# Nanobody replacements against a bacterial carrier domain-containing protein

The target is a carrier domain-containing protein from bacteria.

Target sequence: MNDLRQKITVQFHETLDATDSKLLVDELKDDTVLLDSGLDSLGFAILVARLEEELEFDPFVEMEDAVYPVTFGDFIAIYERREAQE

Starting nanobody, numbered sequentially along the chain: QVQLVESGGGLVQAGGSLRLSCAASGSFDPAFSSGWYRQAPGKERELVAAIFVGGRIKYADSVKGRFTISRDNAKNTVYLQMNSLKPEDTAVYYCNFRVIFFGSSPIGFYAYWGKGTPVTVSS

Computed backbone of the complex, before any changes:
Amino acid sequence: MNDLRQKITVQFHETLDATDSKLLVDELKDDTVLLDSGLDSLGFAILVARLEEELEFDPFVEMEDAVYPVTFGDFIAIYERREAQE
Amino acid sequence: QVQLVESGGGLVQAGGSLRLSCAASGSFDPAFSSGWYRQAPGKERELVAAIFVGGRIKYADSVKGRFTISRDNAKNTVYLQMNSLKPEDTAVYYCNFRVIFFGSSPIGFYAYWGKGTPVTVSS
């Protein structure tokens, strides 16, 4: 069972709605470039905050170095790696 | 580029209080979280408290009920009120701001760290 990817995807769409933004592609896929997705920097900040509330962890809080996800798949992978570490 | 200036640390007796401040200067996109970590000698750095955009707050179990984090967005400053201090709270405390750089691909998620402010709690 892998609900993490589904939770992230649902929250991405909910955050778009909450910020009065639109998805700029037909479908959010792993190869969707984050810069071209429809969320801006505030949108991503809200997304991360909402995900921390839902998932009860935030991989970015414990990072020592910057991370640069290009795509939606890269973004999900950050969370998947953190979850695997517990 | 962002610079963090911490203040408020020092020596205090057990049961006492301290208030840490961390002011961020410079130009950056909105921070999605800010907070405090601490590192005691011979131990790994641990999260103490974080405050997120939208106002959600997280505390380490060891400080819950004794420490309070707050933020003044107009001053880009995060505070840690530390009450009922114990000798085990002795550590160097580091503030942290996490920001998102947006406007070029790839999007950057970056952390800025303070230099650290020592807190010593004597018995």

Every structure and binding outcome here is a computational prediction, and none comes from an experiment.

## 1. p.Pro30Ala, p.Gly103Thr and p.Gly108Met

The first candidate replaces the nanobody's Pro30 in CDR1 and its Gly103 and Gly108 in CDR3. Their original contacts are unknown, because the starting design cannot be placed reliably on the target.

Predicted binding is stronger, and this candidate becomes the working design, the best so far and the base for further replacements. Ala30 rests against target Ser41, Thr103 grazes Leu35, and Met108 lies against Ala66 and Tyr68. Replacing glycines may steady the loop while adding contact surface, but no single replacement can take the credit.

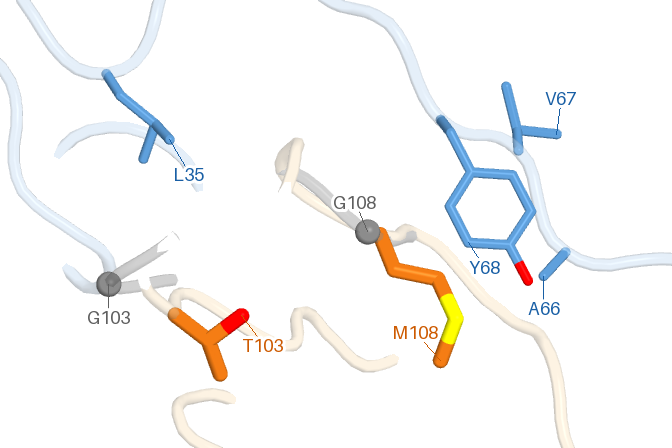
Binder p.Gly108Met and p.Gly103Thr near target Leu35, Ala66 and Tyr68, with old side chains gray, new ones orange and target residues blue. Throughout, dashed lines are the polar contacts of just the one model drawn; a bond that most other predictions lack is treated as absent in the text.

## 2. p.Ser104Asn, p.Ile107Arg and p.Phe109Leu

In CDR3, Ser104 brushes target Leu35, while Ile107 nestles against Leu34, Leu35 and Phe44. Phe109 contacts the target's Val48, Phe60, Pro69 and Phe75, and its backbone hydrogen-bonds to that of Val67.

The modelled interaction gets much weaker, with no dependable placement. A charge among nonpolar residues and the loss of an aromatic ring are both plausible causes.

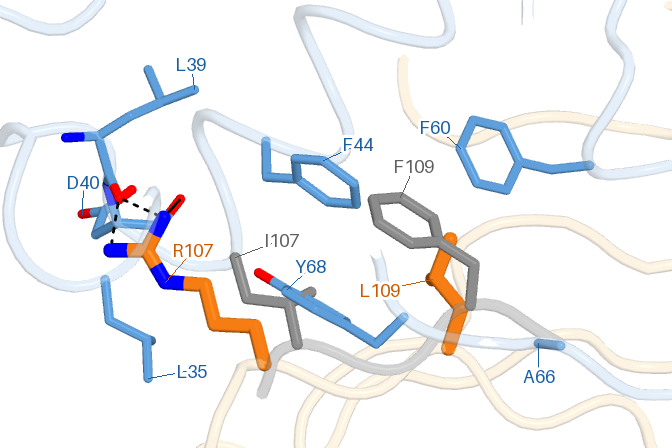
Binder p.Ile107Arg and p.Phe109Leu with target Leu35, Phe44 and Phe60.

## 3. p.Ile100Met

Ile100 of CDR3 sits against Phe44 and Ala45 on a target helix.

With methionine, predicted binding is weaker and the docking becomes uncertain. Both residues are hydrophobic, so the compact, branched shape of isoleucine probably matters.

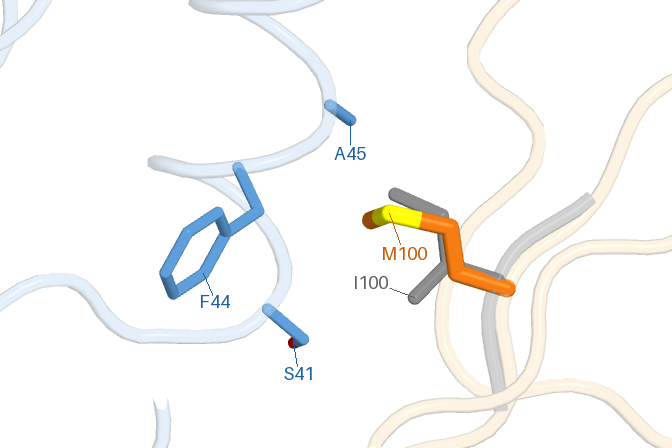
Binder p.Ile100Met beside target Phe44 and Ala45.

## 4. p.Arg56Glu

Arg56 in CDR2 forms salt bridges with target Glu52 and Glu53, leans on Glu53, and hydrogen-bonds to the backbone of Ala49.

The modelled interaction gets weaker, and no trustworthy complex emerges. The new carboxylate is likely repelled by the target's glutamates.

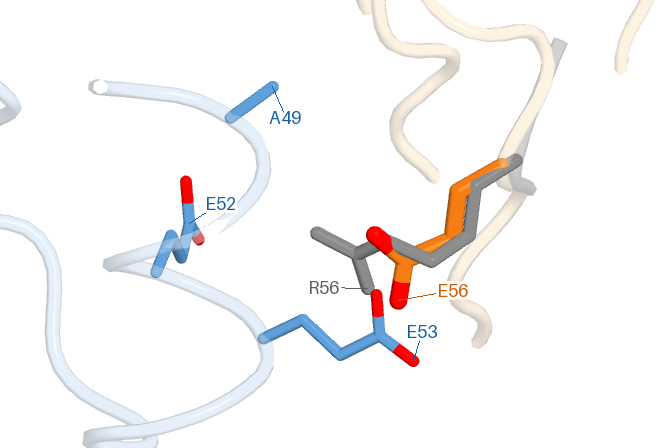
Binder p.Arg56Glu near target Ala49, Glu52 and Glu53.

## 5. p.Arg56Trp

The same arginine, with its salt bridges and hydrogen bond, now gives way to a large neutral ring system.

Predicted binding is about the same, and the working design keeps arginine. Trp56 lies against target Glu52 and Glu53, while binder Lys58 loses its salt bridge to Glu52. Broad surface contact may compensate for the lost charge pairing, so a positive charge at position 56 seems optional.

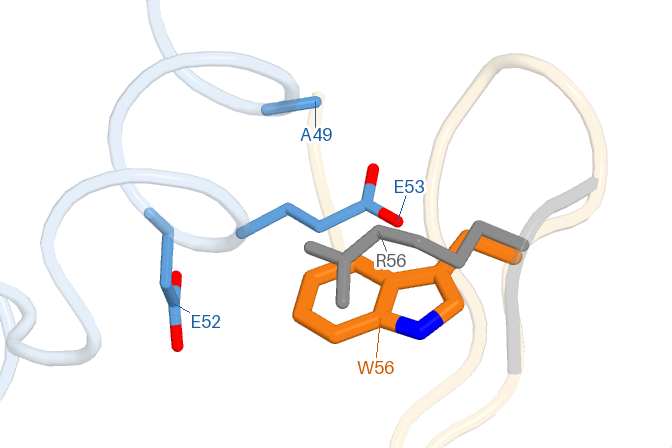
Binder p.Arg56Trp near target Ala49, Glu52 and Glu53.

## 6. p.Phe109Tyr

This replacement adds a hydroxyl to the CDR3 ring that sits among target Val48, Phe60, Pro69 and Phe75.

Predicted binding is much weaker, and the nanobody's position becomes unreliable. This nonpolar pocket probably lacks either room or a hydrogen-bond partner for the hydroxyl.

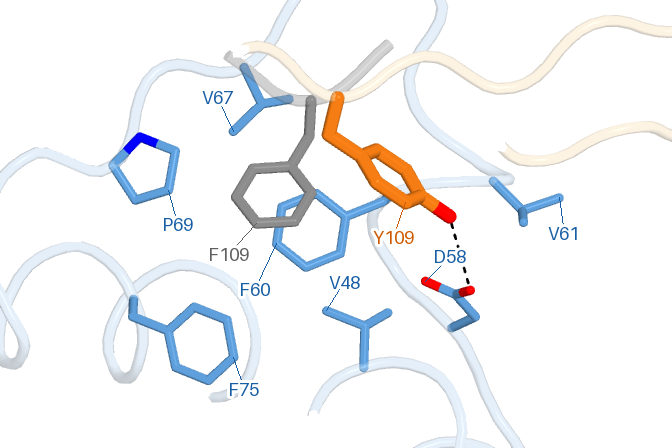
Binder p.Phe109Tyr among target Val48, Phe60, Pro69 and Phe75.

## 7. p.Phe52Trp

The nanobody's Phe52, in CDR2, rests on the target's Ala49 and Glu52.

The modelled interaction gets stronger, and Trp52 joins the working design. It touches the same residues, perhaps covering them more fully. Meanwhile binder Arg56 loses its hydrogen bond to Ala49 and its salt bridge to Glu53, and binder Arg98 loses touch with Val61. The contacts alone therefore do not explain the gain.

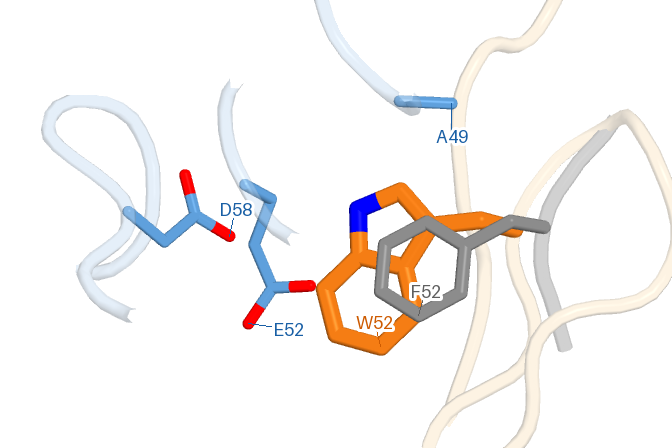
Binder p.Phe52Trp with target Ala49, Glu52 and Asp58.

## 8. p.Phe109Ser

Here a small polar side chain replaces the CDR3 ring held by target Val48, Phe60, Pro69 and Phe75.

The result is much weaker predicted binding, without a credible docked arrangement. Serine could still make the backbone hydrogen bond to target Val67, but would leave the pocket largely empty. Together with the tyrosine result, this suggests a need for closely fitting nonpolar bulk.

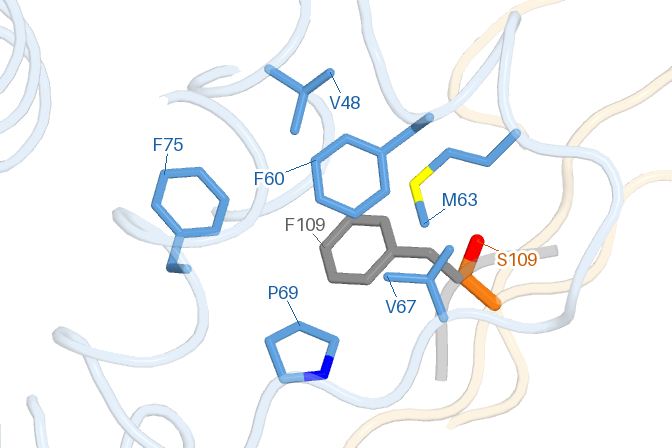
Binder p.Phe109Ser among target Val48, Phe60, Val67 and Pro69.

## 9. p.Ile100Trp, p.Phe102Arg and p.Ala111Val

All three positions lie in CDR3. Ile100 meets target Phe44 and Ala45, Phe102 spreads across Leu35, Asp40, Ser41 and Phe44, and Ala111 just reaches Met63.

The modelled interaction gets far weaker, leaving the complex poorly defined. Tryptophan and valine may crowd their sites, and arginine may substitute poorly for a flat ring despite the nearby Asp40. These effects cannot be separated here.

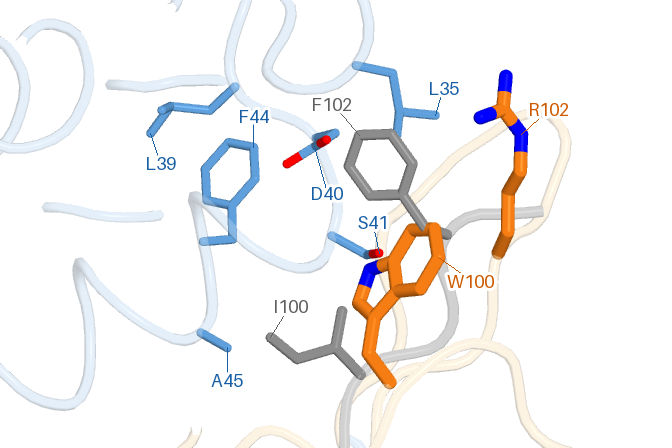
Binder p.Phe102Arg and p.Ile100Trp near target Leu35, Asp40, Phe44 and Ala45.

## 10. p.Ile100Val, p.Tyr110Phe and p.Ala111Leu

This candidate shortens Ile100, which touches target Phe44 and Ala45, and removes the hydroxyl from Tyr110, which lies along Asp65 and Ala66. It also enlarges Ala111, at the fringe of target Met63.

Predicted binding is much weaker, and the docking is again uncertain. Each replacement looks chemically mild, yet together they may spoil the fit of CDR3.

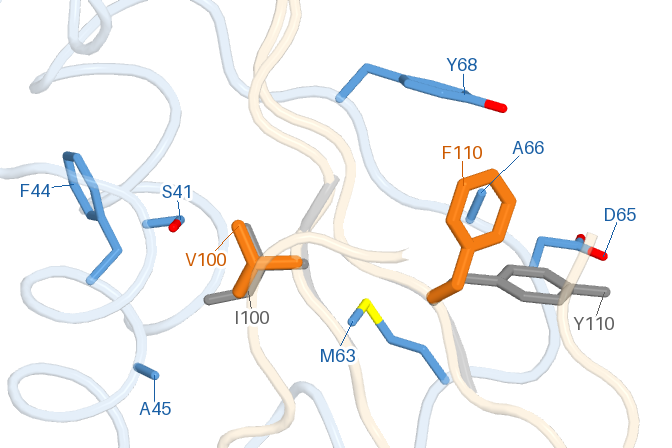
Binder p.Tyr110Phe and p.Ile100Val near target Phe44, Ala45, Asp65 and Ala66.

## 11. p.Ala111Leu

Now the leucine is tested alone, replacing the CDR3 alanine that only skims target Met63.

The modelled interaction gets much weaker, with no reliable placement. This replacement could by itself account for the previous candidate's loss. A light contact need not mean spare room: leucine may collide with the target or distort its own loop.

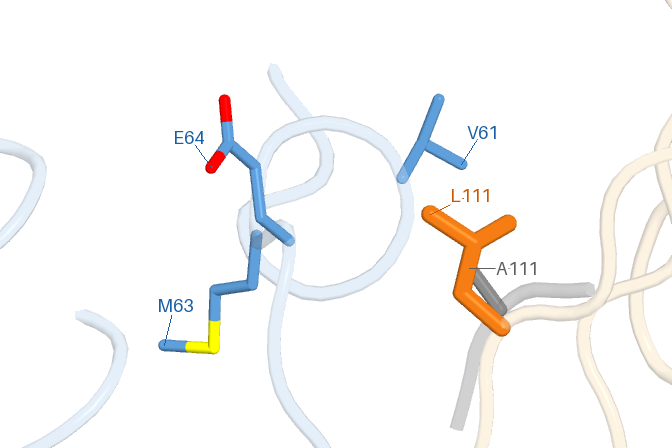
Binder p.Ala111Leu near target Val61, Met63 and Glu64.

## 12. p.Phe102Asp, p.Ile107Thr and p.Phe109Leu

In CDR3, Phe102 covers target Leu35, Asp40, Ser41 and Phe44, and Ile107 adjoins Leu34, Leu35 and Phe44. Phe109 occupies the pocket by Val48 and Phe60.

Predicted binding is far weaker, and no convincing complex forms. The likely cause is nonpolar surface lost at all three positions, possibly compounded by a negative charge near target Asp40. The share of each is unknown.

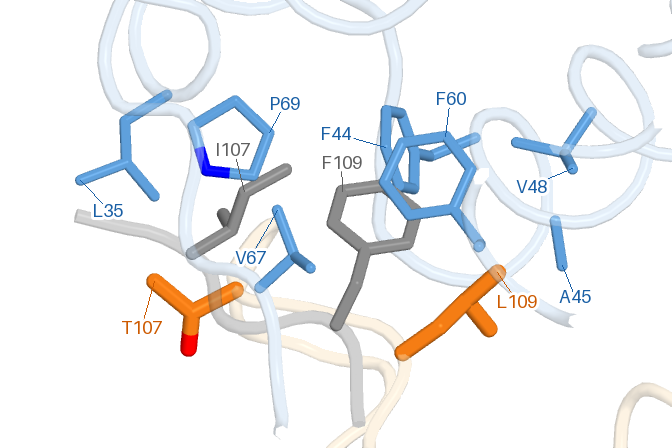
Binder p.Phe109Leu and p.Ile107Thr with target Leu35, Phe44, Val48 and Phe60.

## 13. p.Trp52Tyr, p.Lys58Glu and p.Ile107Val

In CDR2, Trp52 lies on target Ala49 and Glu52, and Lys58 forms a salt bridge with that glutamate. In CDR3, Ile107 touches target Leu34, Leu35 and Phe44.

The modelled interaction gets much weaker. Tyr52 keeps the old contacts and adds a hydrogen bond to Glu52, but binder Glu58 brings a like charge close to the same residue. Val107 reaches only Leu35. Repulsion and reduced hydrophobic contact probably outweigh the new bond, although the smaller ring at position 52 may also contribute.

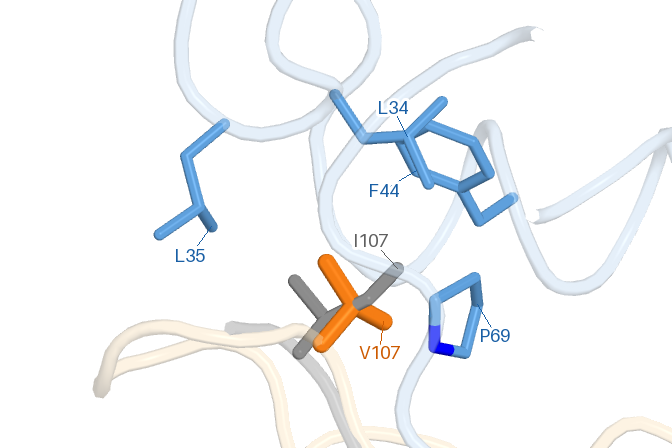
Binder p.Ile107Val near target Leu34, Leu35 and Phe44.

## 14. p.Phe32Arg

Phe32 in CDR1 fits against target Ala45, Val48 and Phe60.

With arginine there, predicted binding is much weaker. Arg32 retains those neighbours and gains a salt bridge to target Asp58. Around target Glu52, binder Trp52 gains a hydrogen bond and Arg98 a salt bridge, while Arg56 loses its own. The new pairings do not explain the drop, which may reflect the cost of partly burying a charge in nonpolar surroundings.

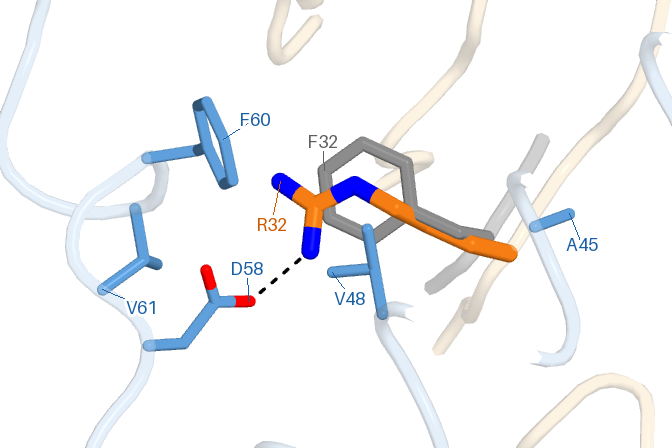
Binder p.Phe32Arg with target Ala45, Val48, Asp58 and Phe60.

## 15. p.Ala30Leu

Ala30 in CDR1 touches target Ser41.

Predicted binding is weaker with the larger side chain. Leu30 meets target Leu42 and Ala45 instead, and binder Arg98 regains contact with Val61. These look like reasonable contacts, so the cause is unclear, though the extra bulk may shift how CDR1 sits.

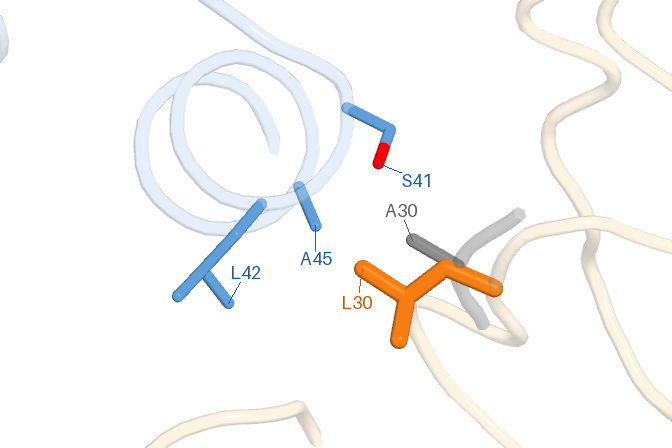
Binder p.Ala30Leu beside target Ser41, Leu42 and Ala45.

## 16. p.Trp52Ile

A branched aliphatic side chain replaces the CDR2 tryptophan that covers target Ala49 and Glu52.

The modelled interaction gets much weaker. Ile52 touches Ala49 but no longer Glu52, while binder Arg98 picks up contact with Val61. Since tryptophan also outperforms phenylalanine, a broad aromatic face seems to suit this stretch of helix.

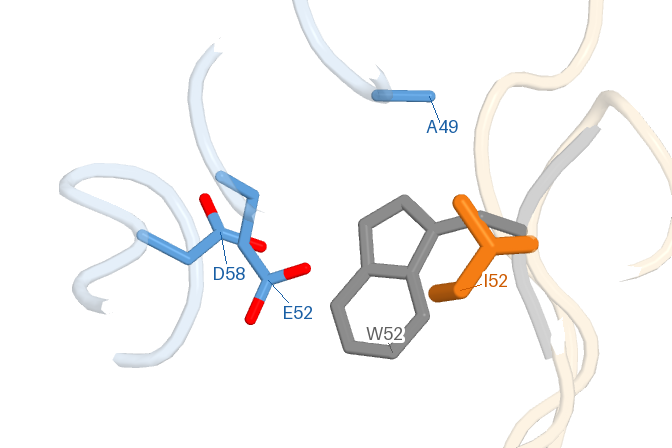
Binder p.Trp52Ile with target Ala49, Glu52 and Asp58.

## 17. p.Tyr110Phe

Tyr110 of CDR3, which lies along target Asp65 and Ala66, loses its hydroxyl with no accompanying replacement.

Predicted binding is weaker. Phe110 touches the same residues, so the contacts offer no explanation. The hydroxyl may simply suit this polar, acidic loop better than a bare ring does.

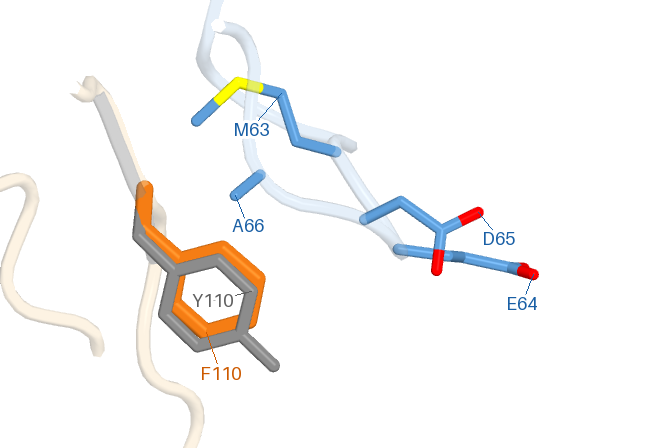
Binder p.Tyr110Phe alongside target Glu64, Asp65 and Ala66.

## 18. p.Phe32Tyr

This candidate adds a hydroxyl to the CDR1 ring that contacts target Ala45, Val48 and Phe60.

The modelled interaction gets stronger, and Tyr32 enters the working design. It keeps Ala45 and Val48, trades Phe60 for Asp58, and hydrogen-bonds to that aspartate. Binder Trp52 gains a hydrogen bond to target Glu52, while Arg98 takes over the Glu52 salt bridge from Arg56 and touches Val61.

The same rearrangement around Glu52 accompanies p.Phe32Arg, so it is unlikely to explain the gain alone. More probably, tyrosine reaches Asp58 while keeping an uncharged ring against the nonpolar surface.

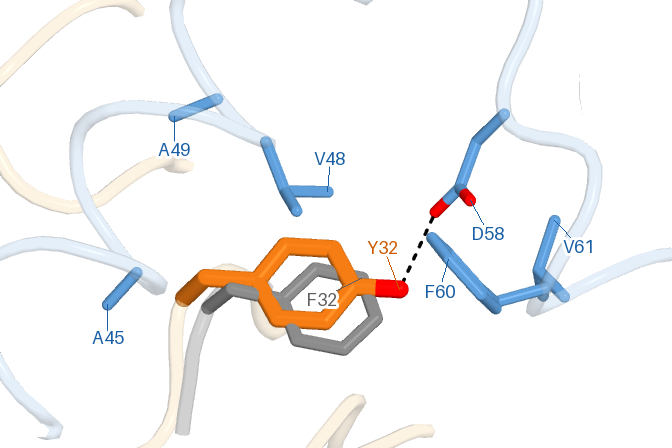
Binder p.Phe32Tyr with target Ala45, Val48, Asp58 and Phe60.

## The resulting design and what the target favors

Candidate 18 is the best overall, carrying p.Pro30Ala, p.Phe32Tyr, p.Phe52Trp, p.Gly103Thr and p.Gly108Met. Its predicted binding is much stronger than that of the starting design, and its interface is modelled with confidence.

Final sequence: QVQLVESGGGLVQAGGSLRLSCAASGSFDAAYSSGWYRQAPGKERELVAAIWVGGRIKYADSVKGRFTISRDNAKNTVYLQMNSLKPEDTAVYYCNFRVIFFTSSPIMFYAYWGKGTPVTVSS

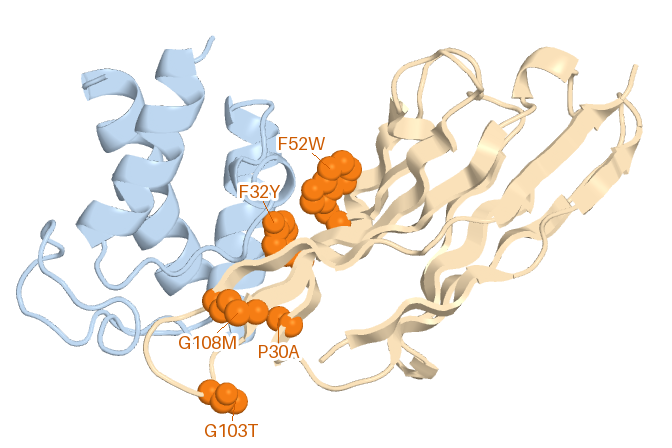
The whole final complex, with the target pale blue, the binder pale orange and side chains that differ from the start as orange spheres.

The predictions favor a closely fitted, hydrophobic CDR3. Binder Phe109 sits against target Val48, Phe60 and Pro69, with a backbone hydrogen bond to Val67, and tolerates neither tyrosine nor serine. Binder Ile100, Phe102 and Ile107 surround target Phe44. Isoleucine is preferred to methionine at 100, while the evidence for keeping 102 and 107 comes only from combined replacements. Binder Met108 and Tyr110 line the target loop around Ala66, with tyrosine preferred to phenylalanine at 110.

Along the target helix from Ala45 to Glu53, the predictions favor large, uncharged aromatics that can also hydrogen-bond: binder Tyr32 to target Asp58, and binder Trp52 to target Glu52. Binder Arg98, never varied, pairs with both acids, and position 56 accepts arginine or tryptophan.

The predictions argue against negative charge facing target Glu52 and Glu53, and against arginine at binder position 32 even though it makes a salt bridge. They also favor keeping binder positions 30 and 111 small, since alanine does better than leucine at both.